Client: The target is a Toprim domain-containing protein from Candidatus Woesearchaeota archaeon, possibly just one domain of it.

Target sequence: MHHQDYELLLSFLEKIKEEKTLIIVEGKKDKRALELRGIDINQIVLLGKPLFLVVEEIVQKIDEEHLPKRVVLLTDLDVEGRKLYSTLCQDLNTHGIQINNELRNFLSKNTKLKQIEGLTSYLSTLQH

Starting nanobody, numbered sequentially along the chain: EVQLVESGGGLVQAGGSLRLSCVASGINLDDSEIAWYRQPPGNERDWVATIFVIRKYYADSVKGRFTVSRDNAKNTLYLQMNSLEPEDTATYYCWDWPRRIWGQGTLVTVSS

Co-folded model of the target and the binder:
């Protein structure tokens, strides 16, 4: 990864941390990596259950903790991940919740991170 | 018009197997999140299993015994139920989450 790309990634993570934006990730390794970068565990939502339950958790957290009605969604970038992204985006929008695409778009341009599972390895190198 | 029609229910002895079908019309199951729920007599509906694209999720009570699958050519959702127990007795429904549409249900009775 180019040095400027690394700095941009860090700036996305700092913005998420400062704004207390919910971030939705595929697996526990991604959650662990984000926690080590200082993201509050309460800002991290795991996929791994039916999408209607994921949406219910997001809506409930935003309401109870008075969080911004914006979320960052990090799904696998393959065909299945794009369908999942599209479906979540549609349903979250019906709740007035917008998805911030900047980080996902940044990651999609990095061929090394074509799948989000590669993000875990990448985020782990940032743990220093 | 979107319709979901369940079938395959019936009477089965404990330890037996049964395959339920949910035929969809008016939607493409390939892109939808579809779930199986069950309603035991006198109780509320409980979630059983969900399929979205290739992702499959199961309630703890049915893990390892039930398998959800989809046949896109027939636009049909299946629930393969193995090692059935009397507590699996319920009316089983399929549910399309994006449109909030339920099927009419199919009764499964498991006798000891």
């Amino acid at each position: 990864m180019h040095h400027q790309d690394y700095e941009l990634l860090l700036s996305f993570l700092e913005k998420i941390k400062e704004e207390k934006t919910l971030i939705i990730v595929e697996g526990k390794k991604d959650k662990r990596a984000l926690e080590l970068r200082g993201i509050d565990i309460n800002q991290i939502v795991l996929l791994g259950k039916p999408l209607f339950l994921v949406v219910e958790e997001i809506v409930q957290k935003i309401d109870e903790e008075h969080l911004p009605k914006r979320v960052v969604l990090l799904t696998d970038l393959d065909v299945e991940g794009r369908k999942l992204y599209s479906t979540l985006c549609q349903d979250l929008n019906t709740h007035g919740i917008q998805i911030n695409n900047e980080l996902r778009n940044f990651l999609s341009k990095n061929t090394k991170l074509k799948q989000i599972e590669g993000l875990t390895s990448y985020l782990s190198t940032l743990q220093h | 018009e979107v319709q979901l029609v369940e079938s395959g229910g019936g009477l089965v002895q404990a330890g037996g197997s049964l395959r339920l079908s949910c035929v969809a019309s008016g939607i493409n199951l390939d892109d939808s999140e579809i779930a199986w729920y069950r309603q035991p007599p006198g109780n509320e509906r409980d979630w059983v299993a969900t399929i979205f694209v290739i992702r499959k999720y199961y309630a703890d009570s049915v893990k390892g015994r039930f398998t959800v699958s989809r046949d896109n050519a027939k636009n049909t959702l299946y629930l393969q139920m193995n090692s059935l127990e009397p507590e699996d007795t319920a009316t089983y429904y399929c549910w399309d989450w994006p449109r909030r549409i339920w099927g009419q249900g199919t009764l499964v009775t498991v006798s000891s």

Consultant: Every structure and binding outcome we discuss is a computational prediction, not a measurement.

Client: Does the first step, Y57F, reduce the binder's affinity for the target?

Consultant: No, it is predicted to raise it, so this variant becomes the incumbent, our best design so far. In CDR2, Phe57 lies against the target's Gly48, Lys49 and Pro50 loop just as Tyr57 does, suggesting the hydroxyl is dispensable. The binder's Arg55 also gains a hydrogen bond to the target's Leu47 backbone, which may contribute.

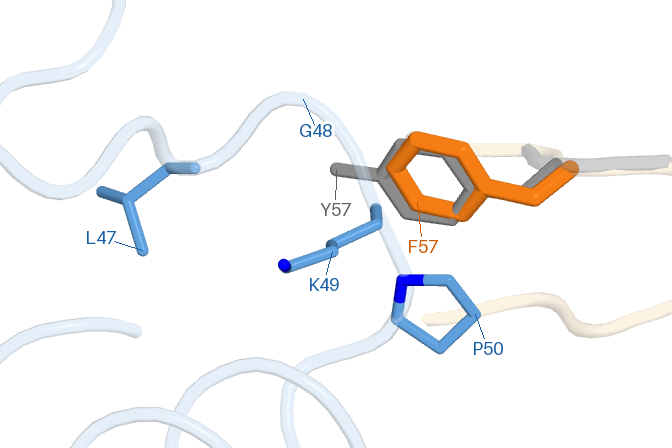
Y57F beside the target's Leu47 to Pro50, with the old side chain gray, the new one orange and target residues blue. Throughout, dashed lines are the polar contacts of just the one model drawn; the description keeps to bonds found in a majority of the models.

Client: How do you rate W97A as a change to binding?

Consultant: Very harmful, by prediction. Trp97 in CDR3 rests on the target's Leu51, Phe52, Val55 and Asp91, and with alanine no reliable binding pose emerges. A methyl group presumably cannot cover that largely hydrophobic patch. Trp97 stays.

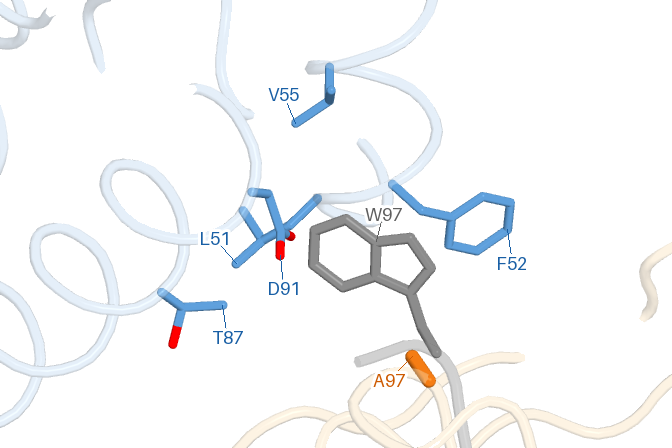
W97A with the target's Leu51, Phe52, Val55, Thr87 and Asp91.

Client: If the E33D variant were made, would it lose grip on the target?

Consultant: Yes, its grip is expected to loosen sharply. Glu33 in CDR1 touches the target's Pro50 and Leu51 and hydrogen-bonds to the backbone of Leu51 and Phe52. Aspartate keeps the charge, yet yields no convincing complex. Being one carbon shorter, it probably cannot reach those backbone groups, so we keep Glu33.

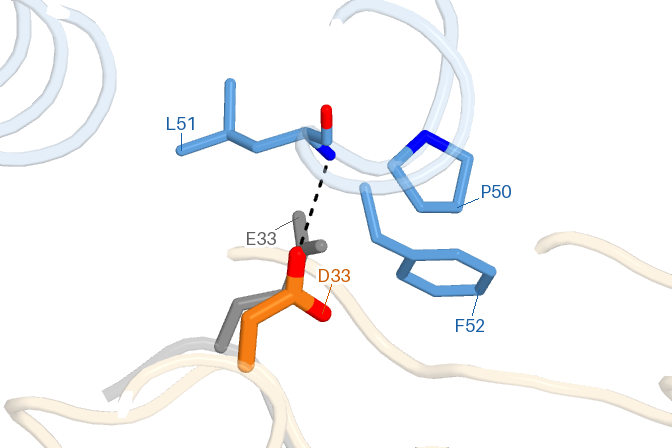
E33D with the target's Pro50, Leu51 and Phe52.

Client: Does R55N weaken affinity?

Consultant: Yes, the predicted loss is large. Arg55 in CDR2 hydrogen-bonds to the target's Leu47 backbone while lying against its Glu80 and Leu84. With asparagine, the placement of the binder becomes uncertain. A short, neutral side chain likely cannot do both jobs, and the incumbent stands.

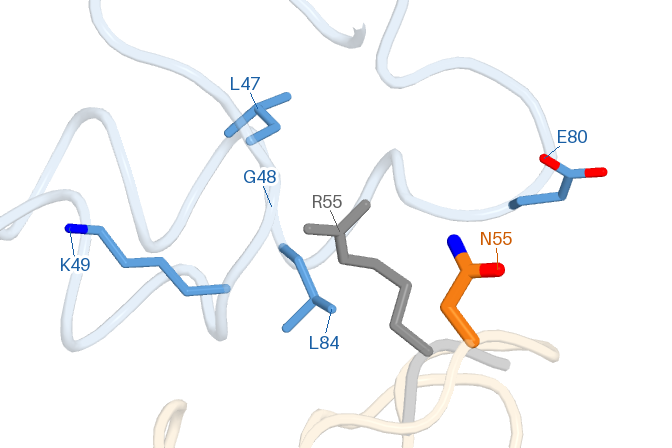
R55N with the target's Leu47, Gly48, Lys49, Glu80 and Leu84.

Client: What is your rating of L29V?

Consultant: Beneficial, according to the prediction, and it joins Y57F in the incumbent. Neither leucine nor valine at this CDR1 position makes a consistent contact with the target, so the contacts do not explain the gain. An effect on the loop's shape is possible, but that is conjecture.

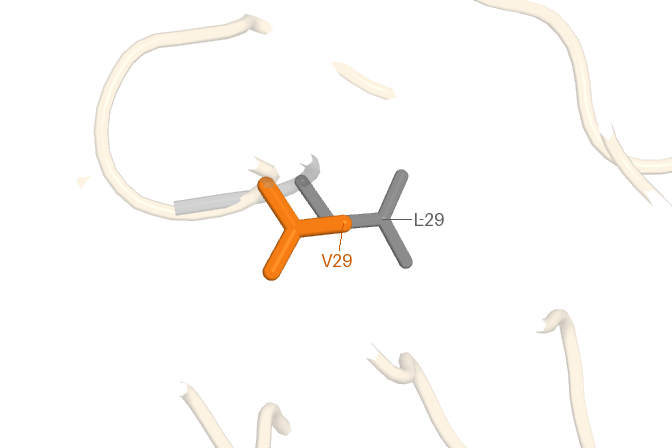
L29V, with no target residue close enough to be drawn.

Client: Would V53I loosen the binder's grip?

Consultant: No, the modelled grip tightens, and the mutation is carried forward. Val53 in CDR2 sits against the target's Glu80 and Lys83, and Ile53 has the same partners. Its extra carbon may fit more snugly against the nonpolar stems of those charged side chains.

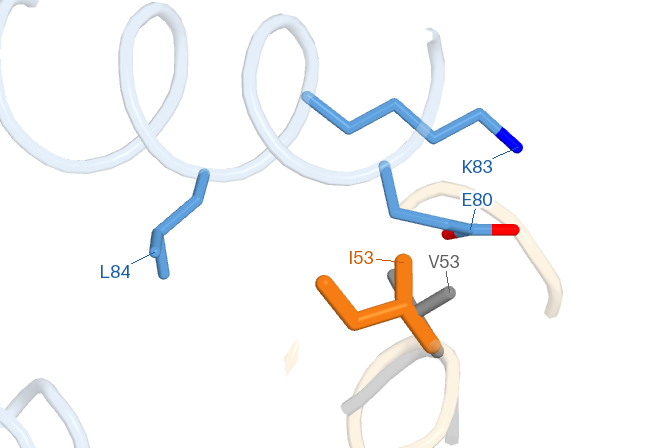
V53I with the target's Glu80, Lys83 and Leu84.

Client: Does P98L lower affinity?

Consultant: Yes, predicted affinity falls steeply. Pro98 in CDR3 only grazes the target's Thr87, whereas Leu98 presses against its Gln90 and Asp91. Those polar residues are poor company for leucine, and losing proline's rigidity may unsettle the binder's neighboring Trp97. Proline remains.

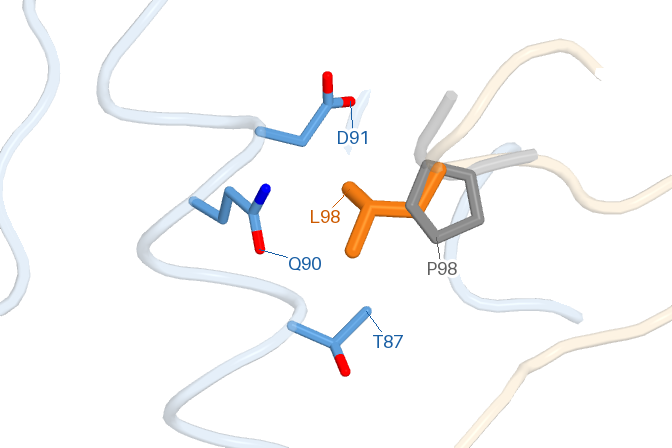
P98L with the target's Thr87, Gln90 and Asp91.

Client: How would you rate D31Y?

Consultant: Strongly harmful, the predictions say. Asp31 in CDR1 forms a salt bridge with the target's Lys83, and the tyrosine variant has no dependable pose. The lost negative charge, the added bulk or both could be responsible. The incumbent keeps Asp31.

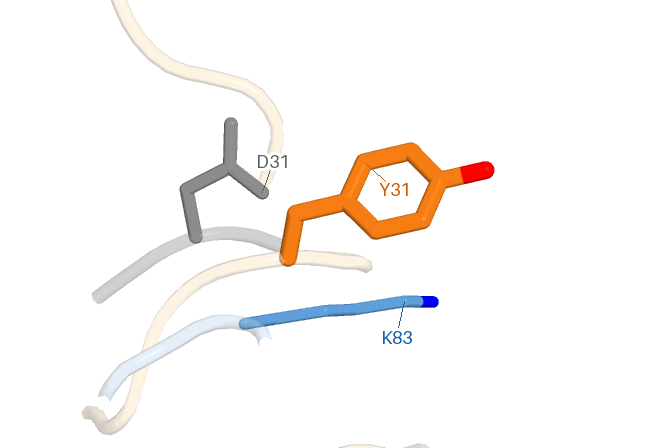
D31Y with the target's Lys83.

Client: Would a binder carrying F52I lose its hold?

Consultant: Yes, its hold is expected to be far weaker, so we leave this mutation behind. The binder's own Phe52, in CDR2, nestles against the target's Leu51, Lys83, Leu84 and Thr87. Isoleucine is hydrophobic too, but gives no credible complex. The site seems to need the breadth of a flat ring.

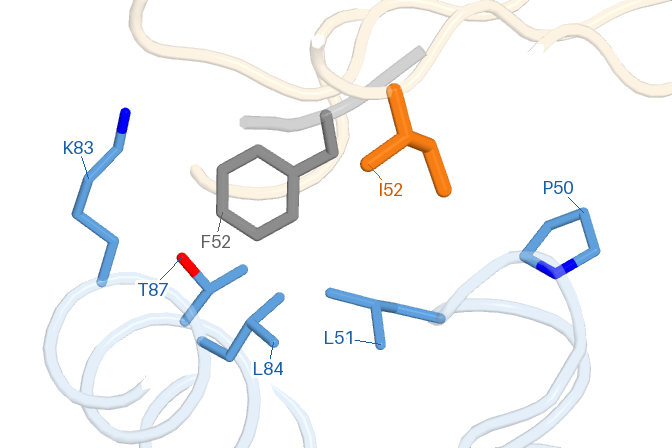
F52I with the target's Pro50, Leu51, Lys83, Leu84 and Thr87.

Client: Does R100Y cost the binder affinity?

Consultant: Yes, a great deal in the prediction. Arg100 in CDR3 makes a salt bridge with the target's Asp91. Tyr100 instead leans on the target's Phe52, while the binder's framework Trp47 loses its contact with that same residue. The new aromatic contact apparently cannot repay those losses, so Arg100 stays.

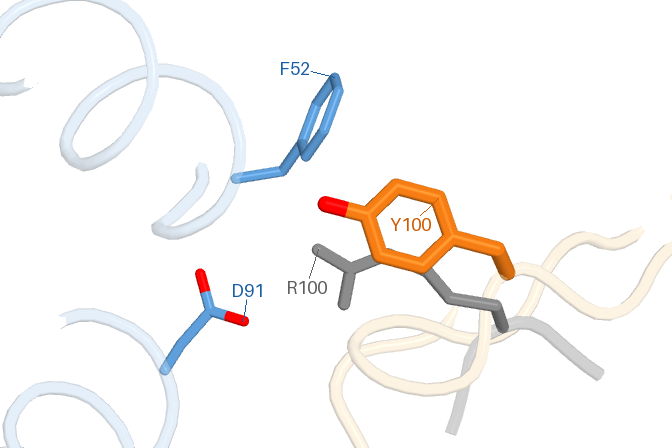
R100Y with the target's Phe52 and Asp91.

Client: Rate F57S for me.

Consultant: Very damaging to predicted binding. Phe57 covers the target's Gly48, Lys49 and Pro50, and with serine the binder finds no well-defined position. Since tyrosine and phenylalanine both sit on this loop, the ring is probably what matters. We retain Phe57.

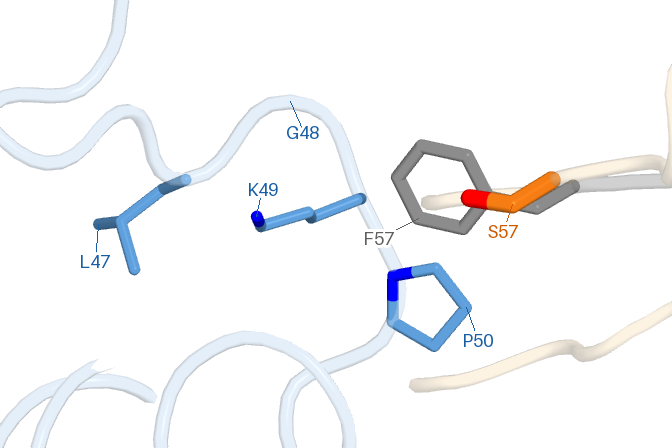
F57S with the target's Leu47, Gly48, Lys49 and Pro50.

Client: If F52L were made, would the grip slacken?

Consultant: Yes, the computed grip is much looser. The binder's Phe52 ring contacts the target's Leu51, Lys83, Leu84 and Thr87, and leucine, like isoleucine, leaves no trustworthy pose. With differently branched side chains faring alike, hydrophobicity alone looks insufficient. The phenylalanine stays.

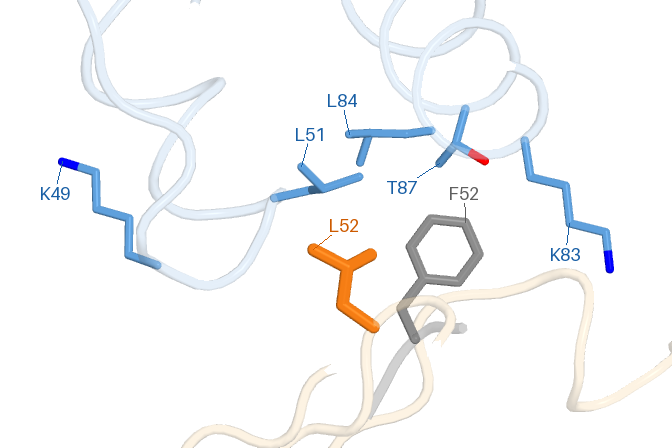
F52L laid onto the earlier design's pose, with the target's Lys49, Leu51, Lys83, Leu84 and Thr87.

Client: Does W95F reduce affinity?

Consultant: Yes, it is predicted to reduce it severely. Trp95 in CDR3 packs against the target's Phe52, and the phenylalanine variant cannot be placed with confidence. The larger indole may be needed to reach the target or to support the binder's own loop. The incumbent is unchanged.

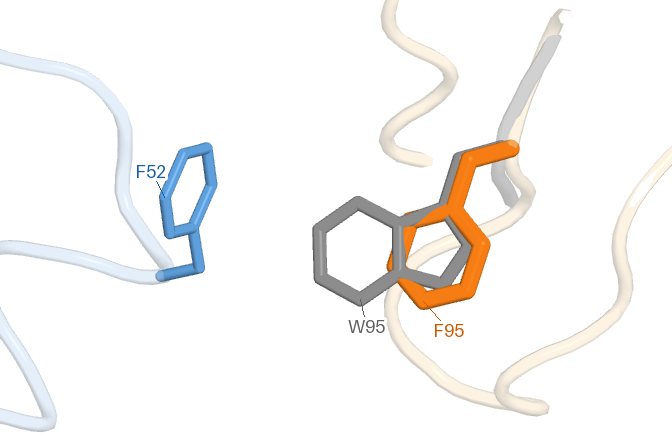
W95F laid onto the earlier design's pose, with the target's Phe52.

Client: Where do you rate D30E?

Consultant: Most likely neutral, as predicted binding is about the same. Asp30 in CDR1 has a salt bridge to the target's Lys83, while Glu30 only brushes that lysine. This bridge may matter little, perhaps because the charge is preserved and the binder's Asp31 is next door. With no clear gain, Asp30 remains.

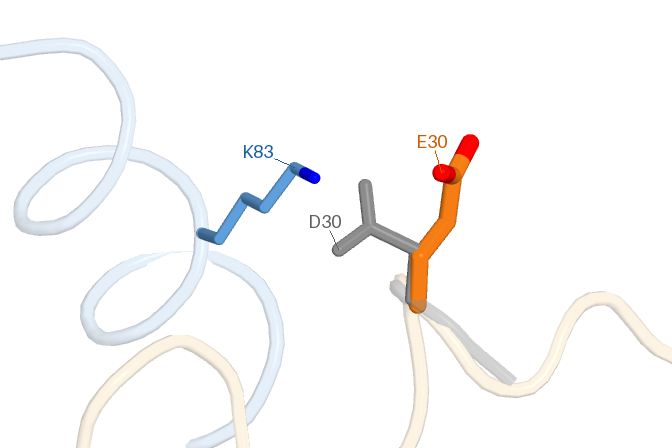
D30E with the target's Lys83.

Client: Would the E33W variant lose grip?

Consultant: Yes, the prediction is a far looser grip, with no reliable pose. Tryptophan cannot accept the hydrogen bonds that Glu33 takes from the target's Leu51 and Phe52 backbone, and it may crowd the target's Pro50. Taken with E33D, this suggests that both reach and chemistry matter. We keep glutamate.

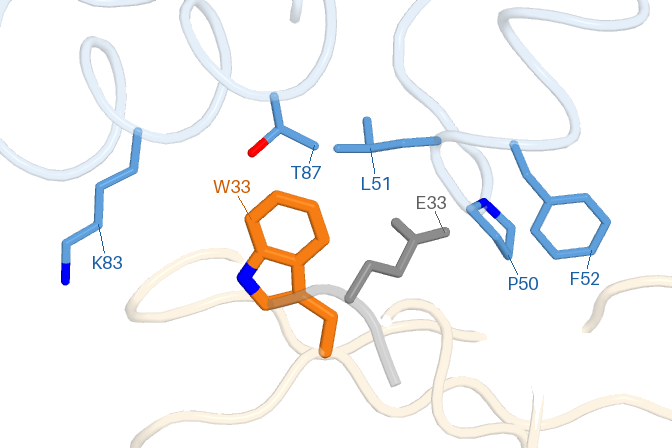
E33W with the target's Pro50, Leu51, Phe52, Lys83 and Thr87.

Client: Does I54S reduce affinity for the target?

Consultant: No, predicted affinity rises, and this variant becomes the incumbent. Ile54 in CDR2 touches the target's Glu80 in the starting design, but by this step has no stable contact. Ser54 hydrogen-bonds to Glu80 through both its side chain and its backbone. A small polar residue plausibly suits that carboxylate better than a greasy one.

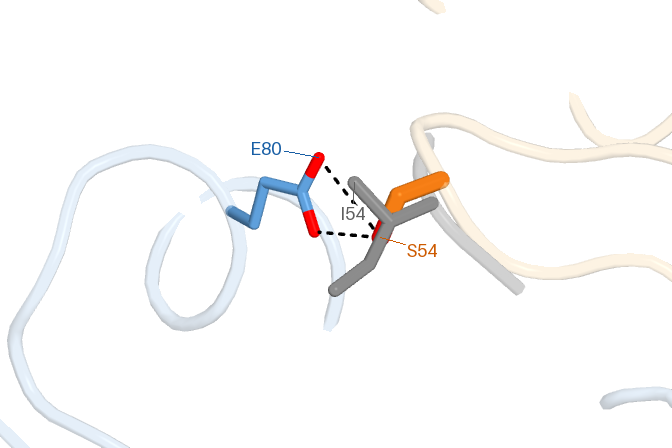
I54S with the target's Glu80.

Client: Which design comes out best overall?

Consultant: The one combining L29V, V53I, I54S and Y57F. It is predicted to bind far better than the starting nanobody, with a confidently modelled interface.

Final sequence: EVQLVESGGGLVQAGGSLRLSCVASGINVDDSEIAWYRQPPGNERDWVATIFISRKFYADSVKGRFTVSRDNAKNTLYLQMNSLEPEDTATYYCWDWPRRIWGQGTLVTVSS

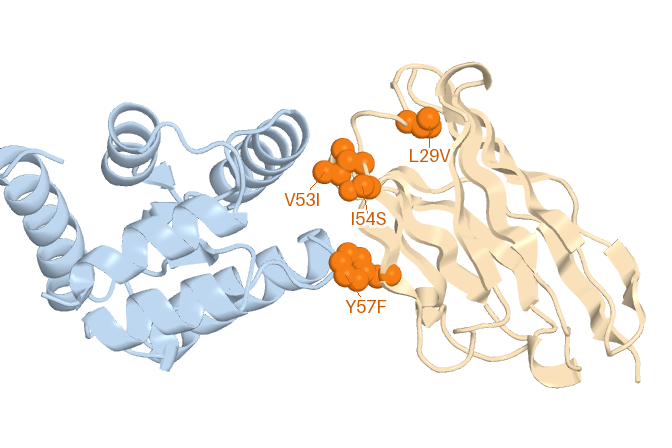
The final complex, with the target pale blue, the binder pale orange and side chains that differ from the start as orange spheres.

Client: So what does this target want from a binder?

Consultant: The predictions favor large aromatic residues on its helical surface. The binder's Trp97 covers the target's Leu51, Phe52, Val55, Thr87 and Asp91, and its Trp95 also meets the target's Phe52. The binder's Phe52 fits against the target's Leu51, Lys83, Leu84 and Thr87. Over the target's Gly48 to Pro50 loop, binder position 57 does best with phenylalanine. Framework Trp47 and CDR2 Thr50 also touch the target's Pro50, though neither is varied here.

They also favor polar groups with the right reach. The binder's Glu33 and Arg55 hydrogen-bond to the target's backbone, while its Asp31 and Arg100 pair with the target's Lys83 and Asp91. Near the target's Glu80, the preferred binder residues are Ile53 for packing and Ser54 for hydrogen bonding. Binder position 30 tolerates either acid, and Val29 helps for reasons the contacts leave open.

The changes to avoid, on these predictions, are shrinking the aromatic side chains at binder positions 52, 57, 95 and 97, shortening Glu33 or Arg55, swapping the charges at 31, 33 or 100 for rings, and replacing Pro98 with leucine. Even a conservative mutation can be costly where the modelled fit depends on length or shape.